Designing a minibinder against a DUF427 domain-containing protein

The target was a DUF427 domain-containing protein from uncultured Planktomarina sp.

Target sequence: MTNHIKVRALAGAWSIRAAGSVIAETYSALELIECDYDPVIYFPRDDIAMAFMDYTDKMSHCPHKGDARYFSIITKNGPIDNVAWSYESPDADMRQIKDHLAFYPNDKIVIEHV

Starting binder: RLYIEKKSFEVIVKAVFEAKKPEDLIKAIKEVAKEKGVDLDVKKYSEFIERLVKLPPRVKRLISKTFGFDLGLYDLNQ

Modelled complex:
Amino acid sequence: MTNHIKVRALAGAWSIRAAGSVIAETYSALELIECDYDPVIYFPRDDIAMAFMDYTDKMSHCPHKGDARYFSIITKNGPIDNVAWSYESPDADMRQIKDHLAFYPNDKIVIEHV
Amino acid sequence: RLYIEKKSFEVIVKAVFEAKKPEDLIKAIKEVAKEKGVDLDVKKYSEFIERLVKLPPRVKRLISKTFGFDLGLYDLNQ
């Protein structure tokens, strides 16, 4: 085991609500599992209402995944800042999460298995 | 980053779901704005409107289920 990161397909439908409104629903969610950390669920970009997603100036780097771009979500109650990210040019062994976004769950963002 | 006033947001999203053709969208926005008494500057939100027009049909239907209920699209006589 050369890396503590595993990516697996999740069964069933998964959704994201932002400020009460569904902005994503997919049957092709991915679960990224890093030892010591809670799993992170990645949603295909094509199943997200990207019209409501704005890039921000925030960026981060993971040695194993590459550079992440961050997004704020446009909602009826104003923006929710820096609550989603995507590895748009991931390293080769993390290619599965290209064209996917992950979201921080909080009091305004709910990730659910439907 | 794009901030959209709540009333303007609701008008624009409702109009996207009511327009039968993309070319009818501006007319639909003006009609919904008049109906709801919202003073809306379409030019201010042109980029957001264009992004909504380009949404894939599956994603647009997903949004309409949620926003239709929240925005009263299924109960327009109240």

Every structure and effect on binding below is a computed prediction, plausible but never measured.

The first step changed binder Arg1 to Lys, Arg51 to Leu and Arg58 to Asn, for a predicted loss. These arginines had formed salt bridges with target Asp81, Asp54 and Asp47, respectively, and Arg51 had also hydrogen-bonded to the backbone of target Met53. The variant could not be placed reliably. Removing positive charge opposite acidic residues may have been the cost.

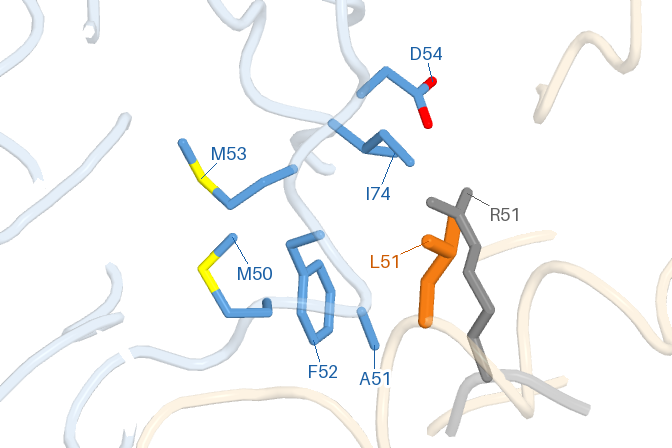
Arg51 to Leu, overlaid on the earlier pose near target Met53 and Asp54, with the old side chain gray, the new one orange and target residues blue. The close-ups each come from a single predicted structure, whose polar contacts are dashed; the discussion ignores those that don't recur across predictions.

Step 2 combined Arg1 to Lys, Arg51 to Leu and Leu55 to Phe, and was also expected to hurt. Leu55 had rested against target Ala49 and Ala51, and no dependable pose emerged afterward. As before, leucine at position 51 could supply none of arginine's polar bonds, although that mutation was never tested alone.

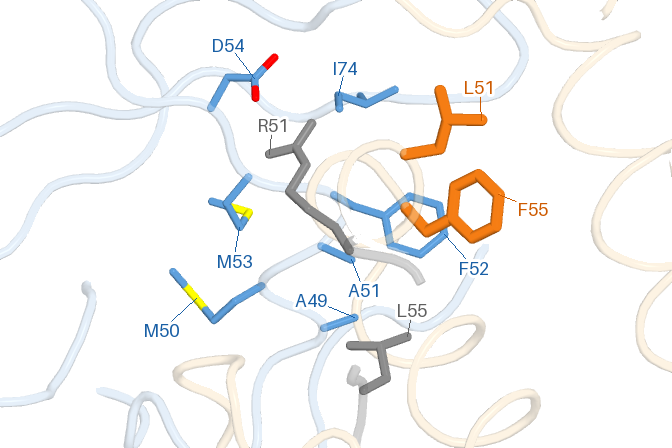
Arg51 to Leu and Leu55 to Phe, overlaid on the earlier pose near target Ala49, Ala51 and Asp54.

In step 3, Leu55 to Glu gave a predicted gain and became the best design so far. This loop residue still touched target Ala51 and now hydrogen-bonded to the backbone of target Met50 and Ala51. A carboxylate can accept bonds from exposed backbone amides, which probably outweighed the loss of binder Leu62's contact with target Glu25.

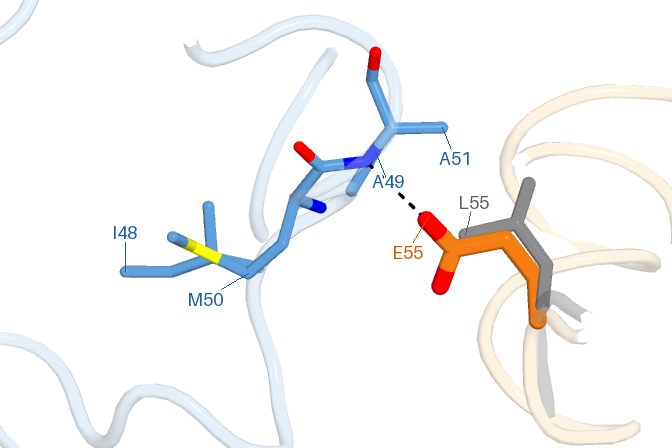
Leu55 to Glu beside target Ala49, Met50 and Ala51.

Leu52 to Val, in step 4, was expected to hurt. From the binder's third helix, the leucine had packed against target Ala51 and Phe52. The variant's placement was uncertain, but the shorter valine may have fallen short of this hydrophobic patch, and it also suits helices less well.

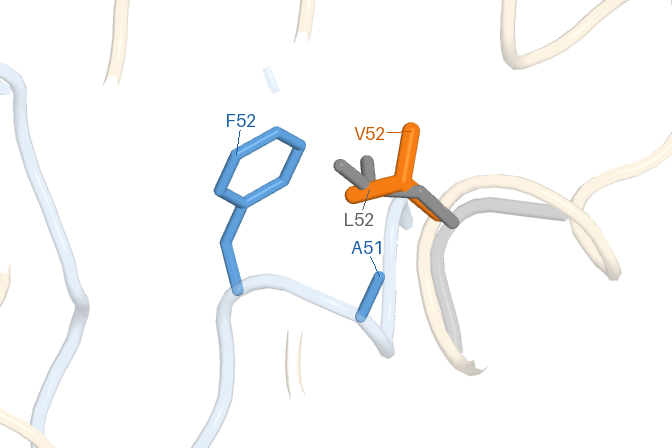
Leu52 to Val beside target Ala51 and Phe52.

Step 5 changed Glu55 to Lys, Leu62 to Gln and Phe67 to Leu, and the predicted loss was large. Glu55 had bonded to the target backbone, Leu62 had covered target Val22 through Ala24, and Phe67 had touched target Ser21 and Phe52. No reliable complex remained. Lysine cannot replace glutamate as a hydrogen-bond acceptor, and the other mutations reduced hydrophobic surface, so any of them could have contributed.

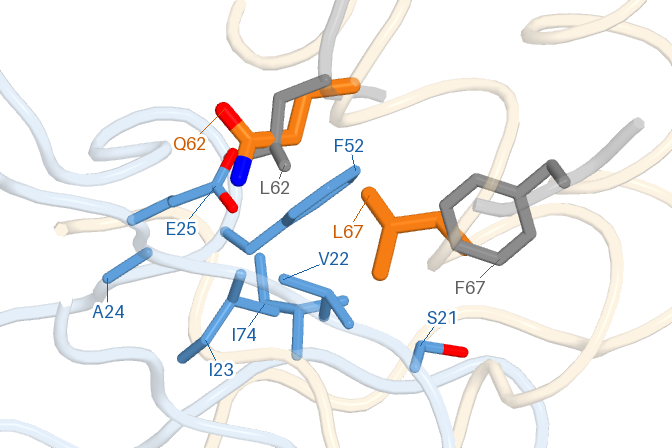
Leu62 to Gln and Phe67 to Leu, overlaid on the earlier pose near target Ser21, Val22, Ala24 and Phe52.

Step 6, Ile63 to Leu in the fourth helix, was expected to help and was carried forward. Both side chains lay against target Ala49 and Phe52, while neighboring binder Leu62 regained contact with target Glu25. Leucine may have fitted the same patch more comfortably or steadied the helix.

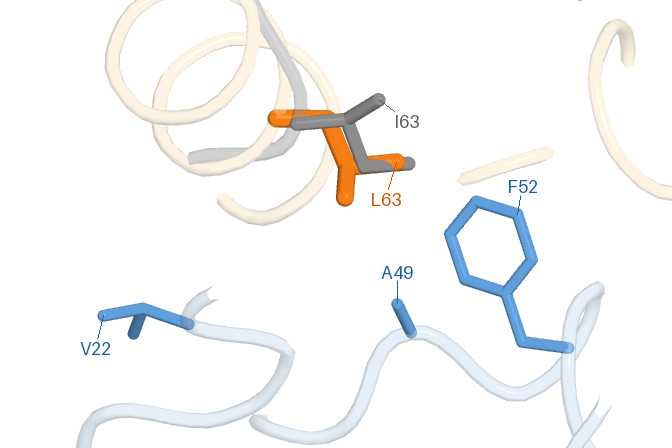
Ile63 to Leu among target Val22, Ala49 and Phe52.

Arg1 to Lys, Tyr3 to Met and Phe67 to Ile together brought a large predicted loss in step 7. The original loop residues had reached target Pro79 and Asp81 (Arg1), Gly78 (Tyr3), and Ser21 and Phe52 (Phe67). The new contacts could not be established. Step 5 had also removed Phe67, suggesting without proving that its aromatic ring mattered.

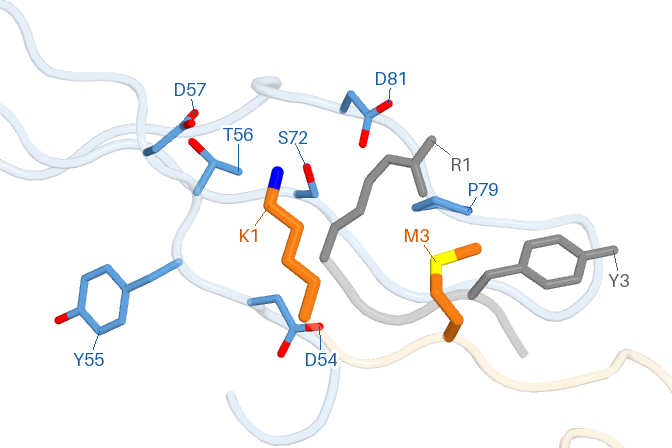
Arg1 to Lys and Tyr3 to Met near target Asp54, Pro79 and Asp81.

Step 8, Tyr3 to Arg, left predicted binding essentially unchanged and was not kept. The residue's contact moved from target Gly78 to Pro79, and binder Arg1 picked up target Ser72. Such an even exchange suggested that position 3 did not need a ring.

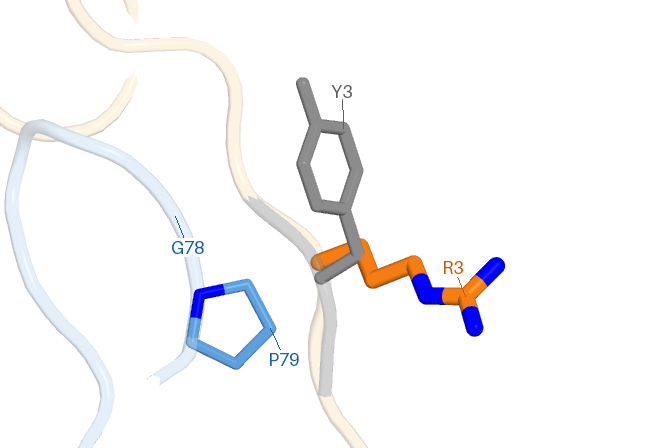
Tyr3 to Arg beside target Gly78 and Pro79.

In step 9, Arg1 to Ala, Tyr3 to Ile and Arg58 to Met were expected to hurt. Ala1 and Ile3 both touched target Pro79, but Met58 found no lasting partner. The salt bridges to target Asp81 and Asp47 disappeared, and the nonpolar replacements apparently offered too little in return.

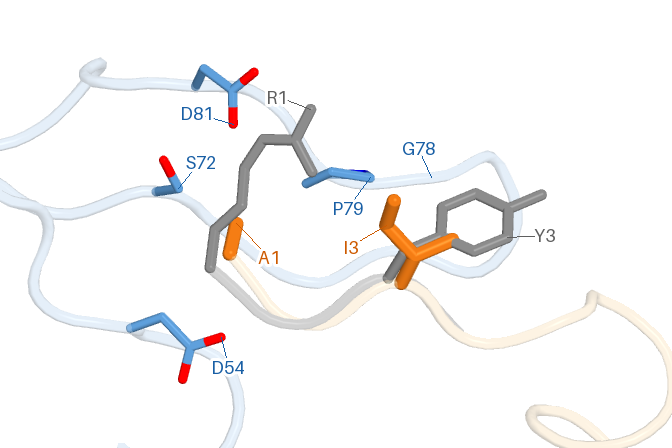
Arg1 to Ala and Tyr3 to Ile near target Gly78, Pro79 and Asp81.

Step 10 changed binder Leu2 to Lys, Phe9 to Tyr and Tyr74 to Phe, giving a predicted loss. Leu2 had packed against target Ile74 and made a backbone hydrogen bond to target Asp54, whereas Lys2 only grazed target Pro79. Tyr9 kept the contacts with target Phe52 and Ile74 through Lys76, and binder position 74 stayed off the interface. Loosening at position 2 was a plausible cause, though binder Arg51 also switched its backbone partner from target Met53 to Ala51.

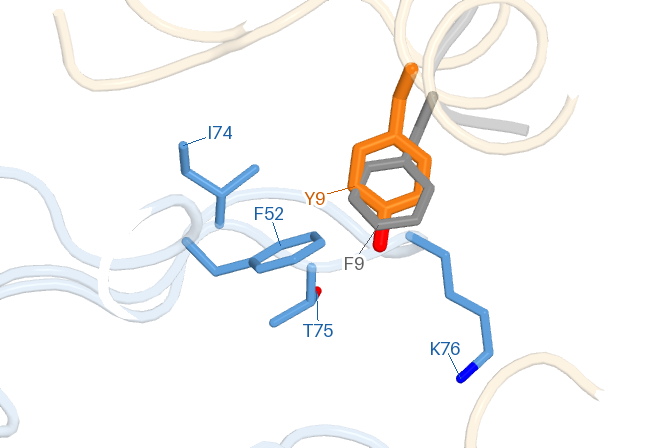
Phe9 to Tyr among target Phe52, Ile74, Thr75 and Lys76.

With Leu2 to Ile, Arg58 to Lys and Val59 to Ser, step 11 was expected to hurt. Lys58 touched target Asp46 in place of the salt bridge to Asp47, Ser59 gave up valine's packing against target Ile48 and Ala49, and Ile2 made no consistent contact. The whole binder shifted, bringing its Glu55 to target Arg45 and taking its Arg1 away from target Asp81. Losing hydrophobic support at position 59 may have allowed the slide.

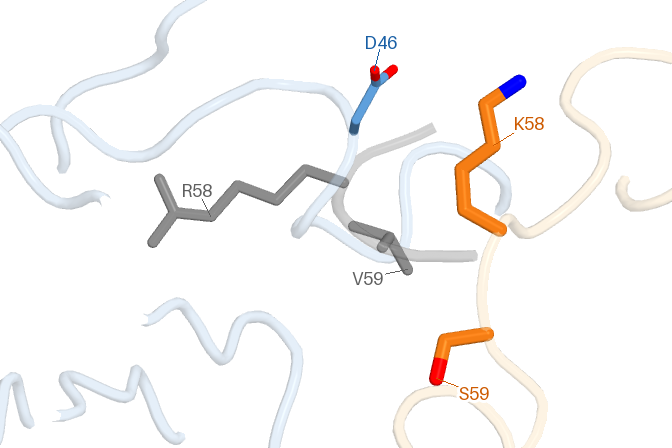
Arg58 to Lys and Val59 to Ser near target Asp46, with the old binder overlaid on the new pose.

Thr66 to Phe produced a predicted loss in step 12. At the end of the fourth helix, threonine had nestled against target Ser21 and Val22 and hydrogen-bonded to the Val22 backbone. Phenylalanine merely brushed those residues. It has no hydroxyl for that bond and was probably too bulky to sit as closely.

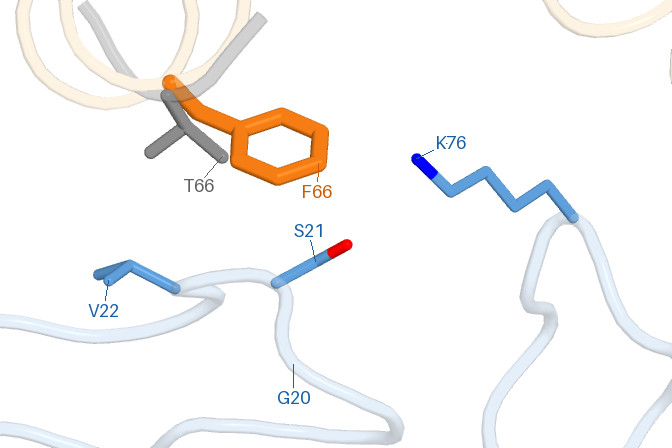
Thr66 to Phe beside target Gly20, Ser21 and Val22.

Step 13 made Pro57 to Glu, Thr66 to Ser and Asp70 to Gln, a large predicted gain that became the best design so far. Ser66 preserved the bond to the target Val22 backbone, while positions 57 and 70 had no stable target contact before or after. Elsewhere, binder Arg51 gained a bond to the target Ala51 backbone, Val59 moved from target Ile48 to Phe52, and Leu62 reached target Ala49. Binder Leu52 left target Phe52, and Arg58 lost its salt bridge to target Asp47. These trades did not clearly explain so large a change. Replacing the proline may have let the fourth helix settle differently, but no mutation was isolated.

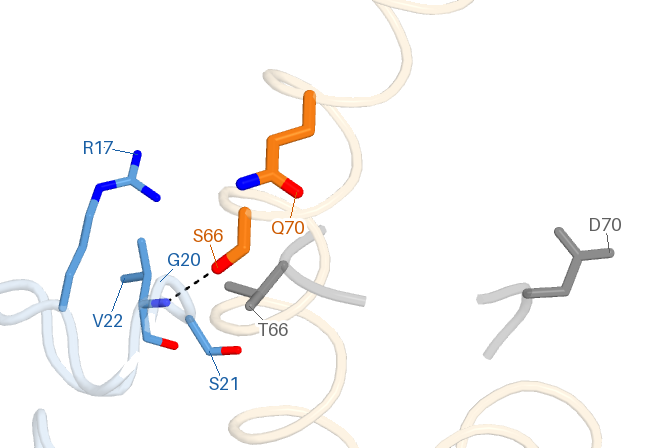
Thr66 to Ser and Asp70 to Gln near target Arg17, Ser21 and Val22.

Leu2 to Ile, Lys6 to Glu and Phe69 to Glu, in step 14, were expected to help, and all were kept. Ile2 retained leucine's contacts with target Asp54 and Ile74, so isoleucine need not detach as it had in step 11. In the first helix, Glu6 packed against target Lys76, which Lys6 had only skimmed, and binder Glu10 gained a salt bridge to that same lysine. Glu69 paired with target Arg17, where the loop's phenylalanine had lacked a partner. Better charge matching was the likely benefit.

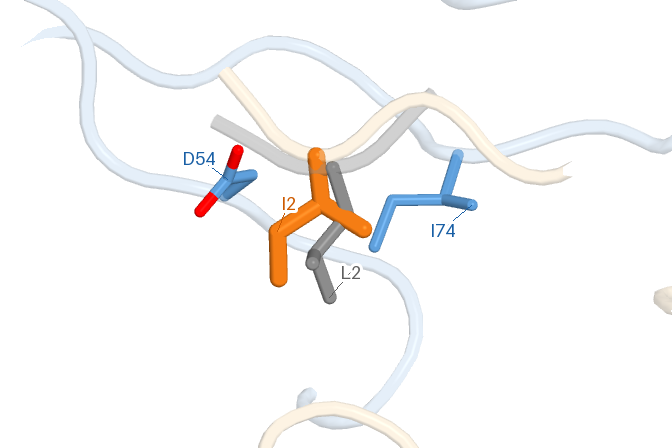
Leu2 to Ile beside target Asp54 and Ile74.

Step 15 changed binder Ile12 to Leu, Phe17 to Ile and Asn77 to Asp, for a predicted loss. None of these positions held onto the target in either form. The salt bridge from binder Glu10 to target Lys76 vanished, although other contacts formed and binder Glu47 no longer sat near the like-charged target Asp54. Any effect was presumably indirect, perhaps through the packing of the first helix, which holds positions 12 and 17.

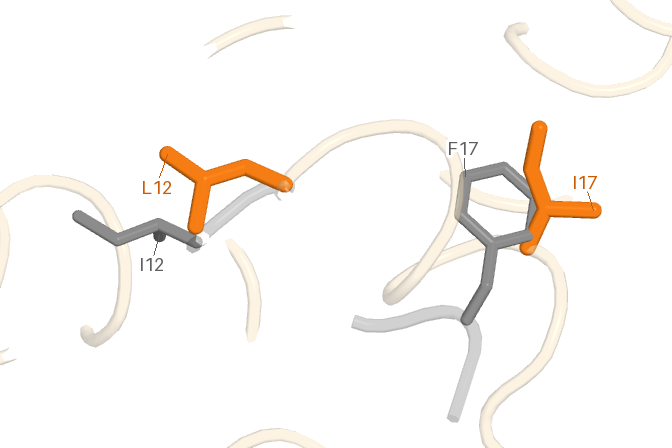
Binder Ile12 to Leu and Phe17 to Ile, with no target residue near enough to draw.

In step 16, Leu71 to Phe was predicted to be neutral, and leucine stayed. It had rested on target Gly20, while the ring made only glancing contact with target Ala19 through Ser21 and Lys76. Extra bulk in this loop seemed to find nothing to fill.

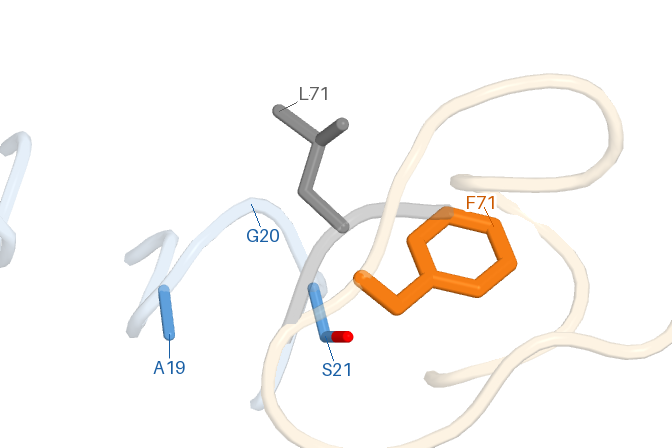
Leu71 to Phe beside target Ala19, Gly20 and Ser21.

Step 17 joined binder Ile12 to Leu and Phe17 to Ile with Ser64 to Gly, and was expected to hurt. Again, neither the old nor the new residues engaged the target, yet binder Glu10 parted from target Lys76. The repetition cast suspicion on the shared first-helix mutations, though glycine could also have loosened the fourth helix.

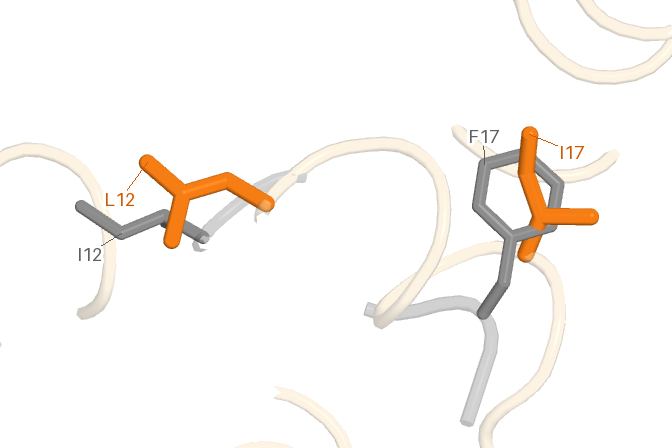
Ile12 to Leu and Phe17 to Ile in the binder, too far from the target for its residues to appear.

Step 18 changed Ile4 to Gly, Glu55 to Tyr and Glu69 to Asn, with a large predicted loss. Ile4 had only lightly touched target Ile74 and Lys76, but Glu55 had bonded to the backbone of target Met50 and Ala51, and Glu69 had paired with target Arg17. The variant had no trustworthy placement. Given step 3, removing Glu55 was a likely contributor.

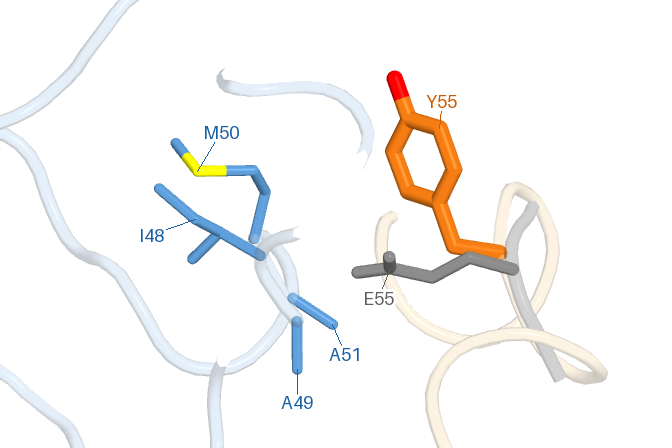
Glu55 to Tyr beside target Ala49, Met50 and Ala51.

The best design overall came from step 14 and represented a large predicted gain over the start. It carried Leu2 to Ile, Lys6 to Glu, Leu55 to Glu, Pro57 to Glu, Ile63 to Leu, Thr66 to Ser, Phe69 to Glu and Asp70 to Gln.

Final binder: RIYIEEKSFEVIVKAVFEAKKPEDLIKAIKEVAKEKGVDLDVKKYSEFIERLVKEPERVKRLLSKSFGEQLGLYDLNQ

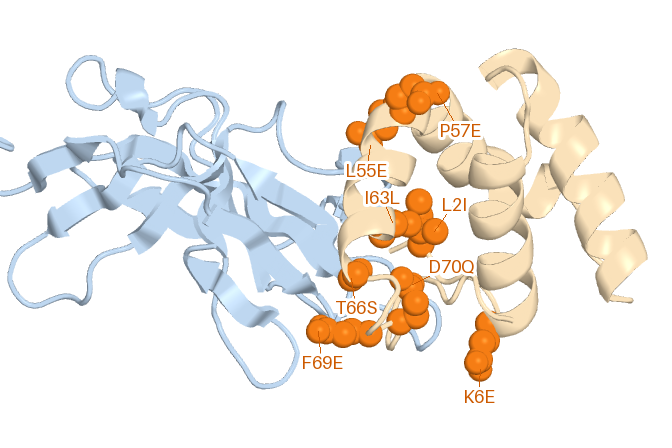
The final complex, with the target pale blue, the binder pale orange and side chains that differ from the start as orange spheres.

The predictions favored a binder that covered target Phe52 and Ile74 with hydrophobic side chains. Binder Phe9 and Phe48 touched both, supported by Ile2, Val13, Val59, Leu63 and Leu73, while Leu52 covered target Ala51 and Leu62 lay along target Val22 through Glu25. In single mutations, leucine was preferred to valine at position 52 and to isoleucine at 63.

Around that patch, the favored design bonded to the target backbone through glutamate at position 55 and a small hydroxyl side chain at 66. It also matched charges, setting Arg51 against target Asp54, Lys65 against target Glu25, Glu6 and Glu10 near target Lys76, and Glu69 against target Arg17. The predictions argued against a bulky ring at position 66. With less certainty, because the mutations came in groups, they also disfavored polar residues at binder positions 2, 59 and 62, removing Arg51 or Phe67, and disturbing Ile12 and Phe17 in the binder's first helix.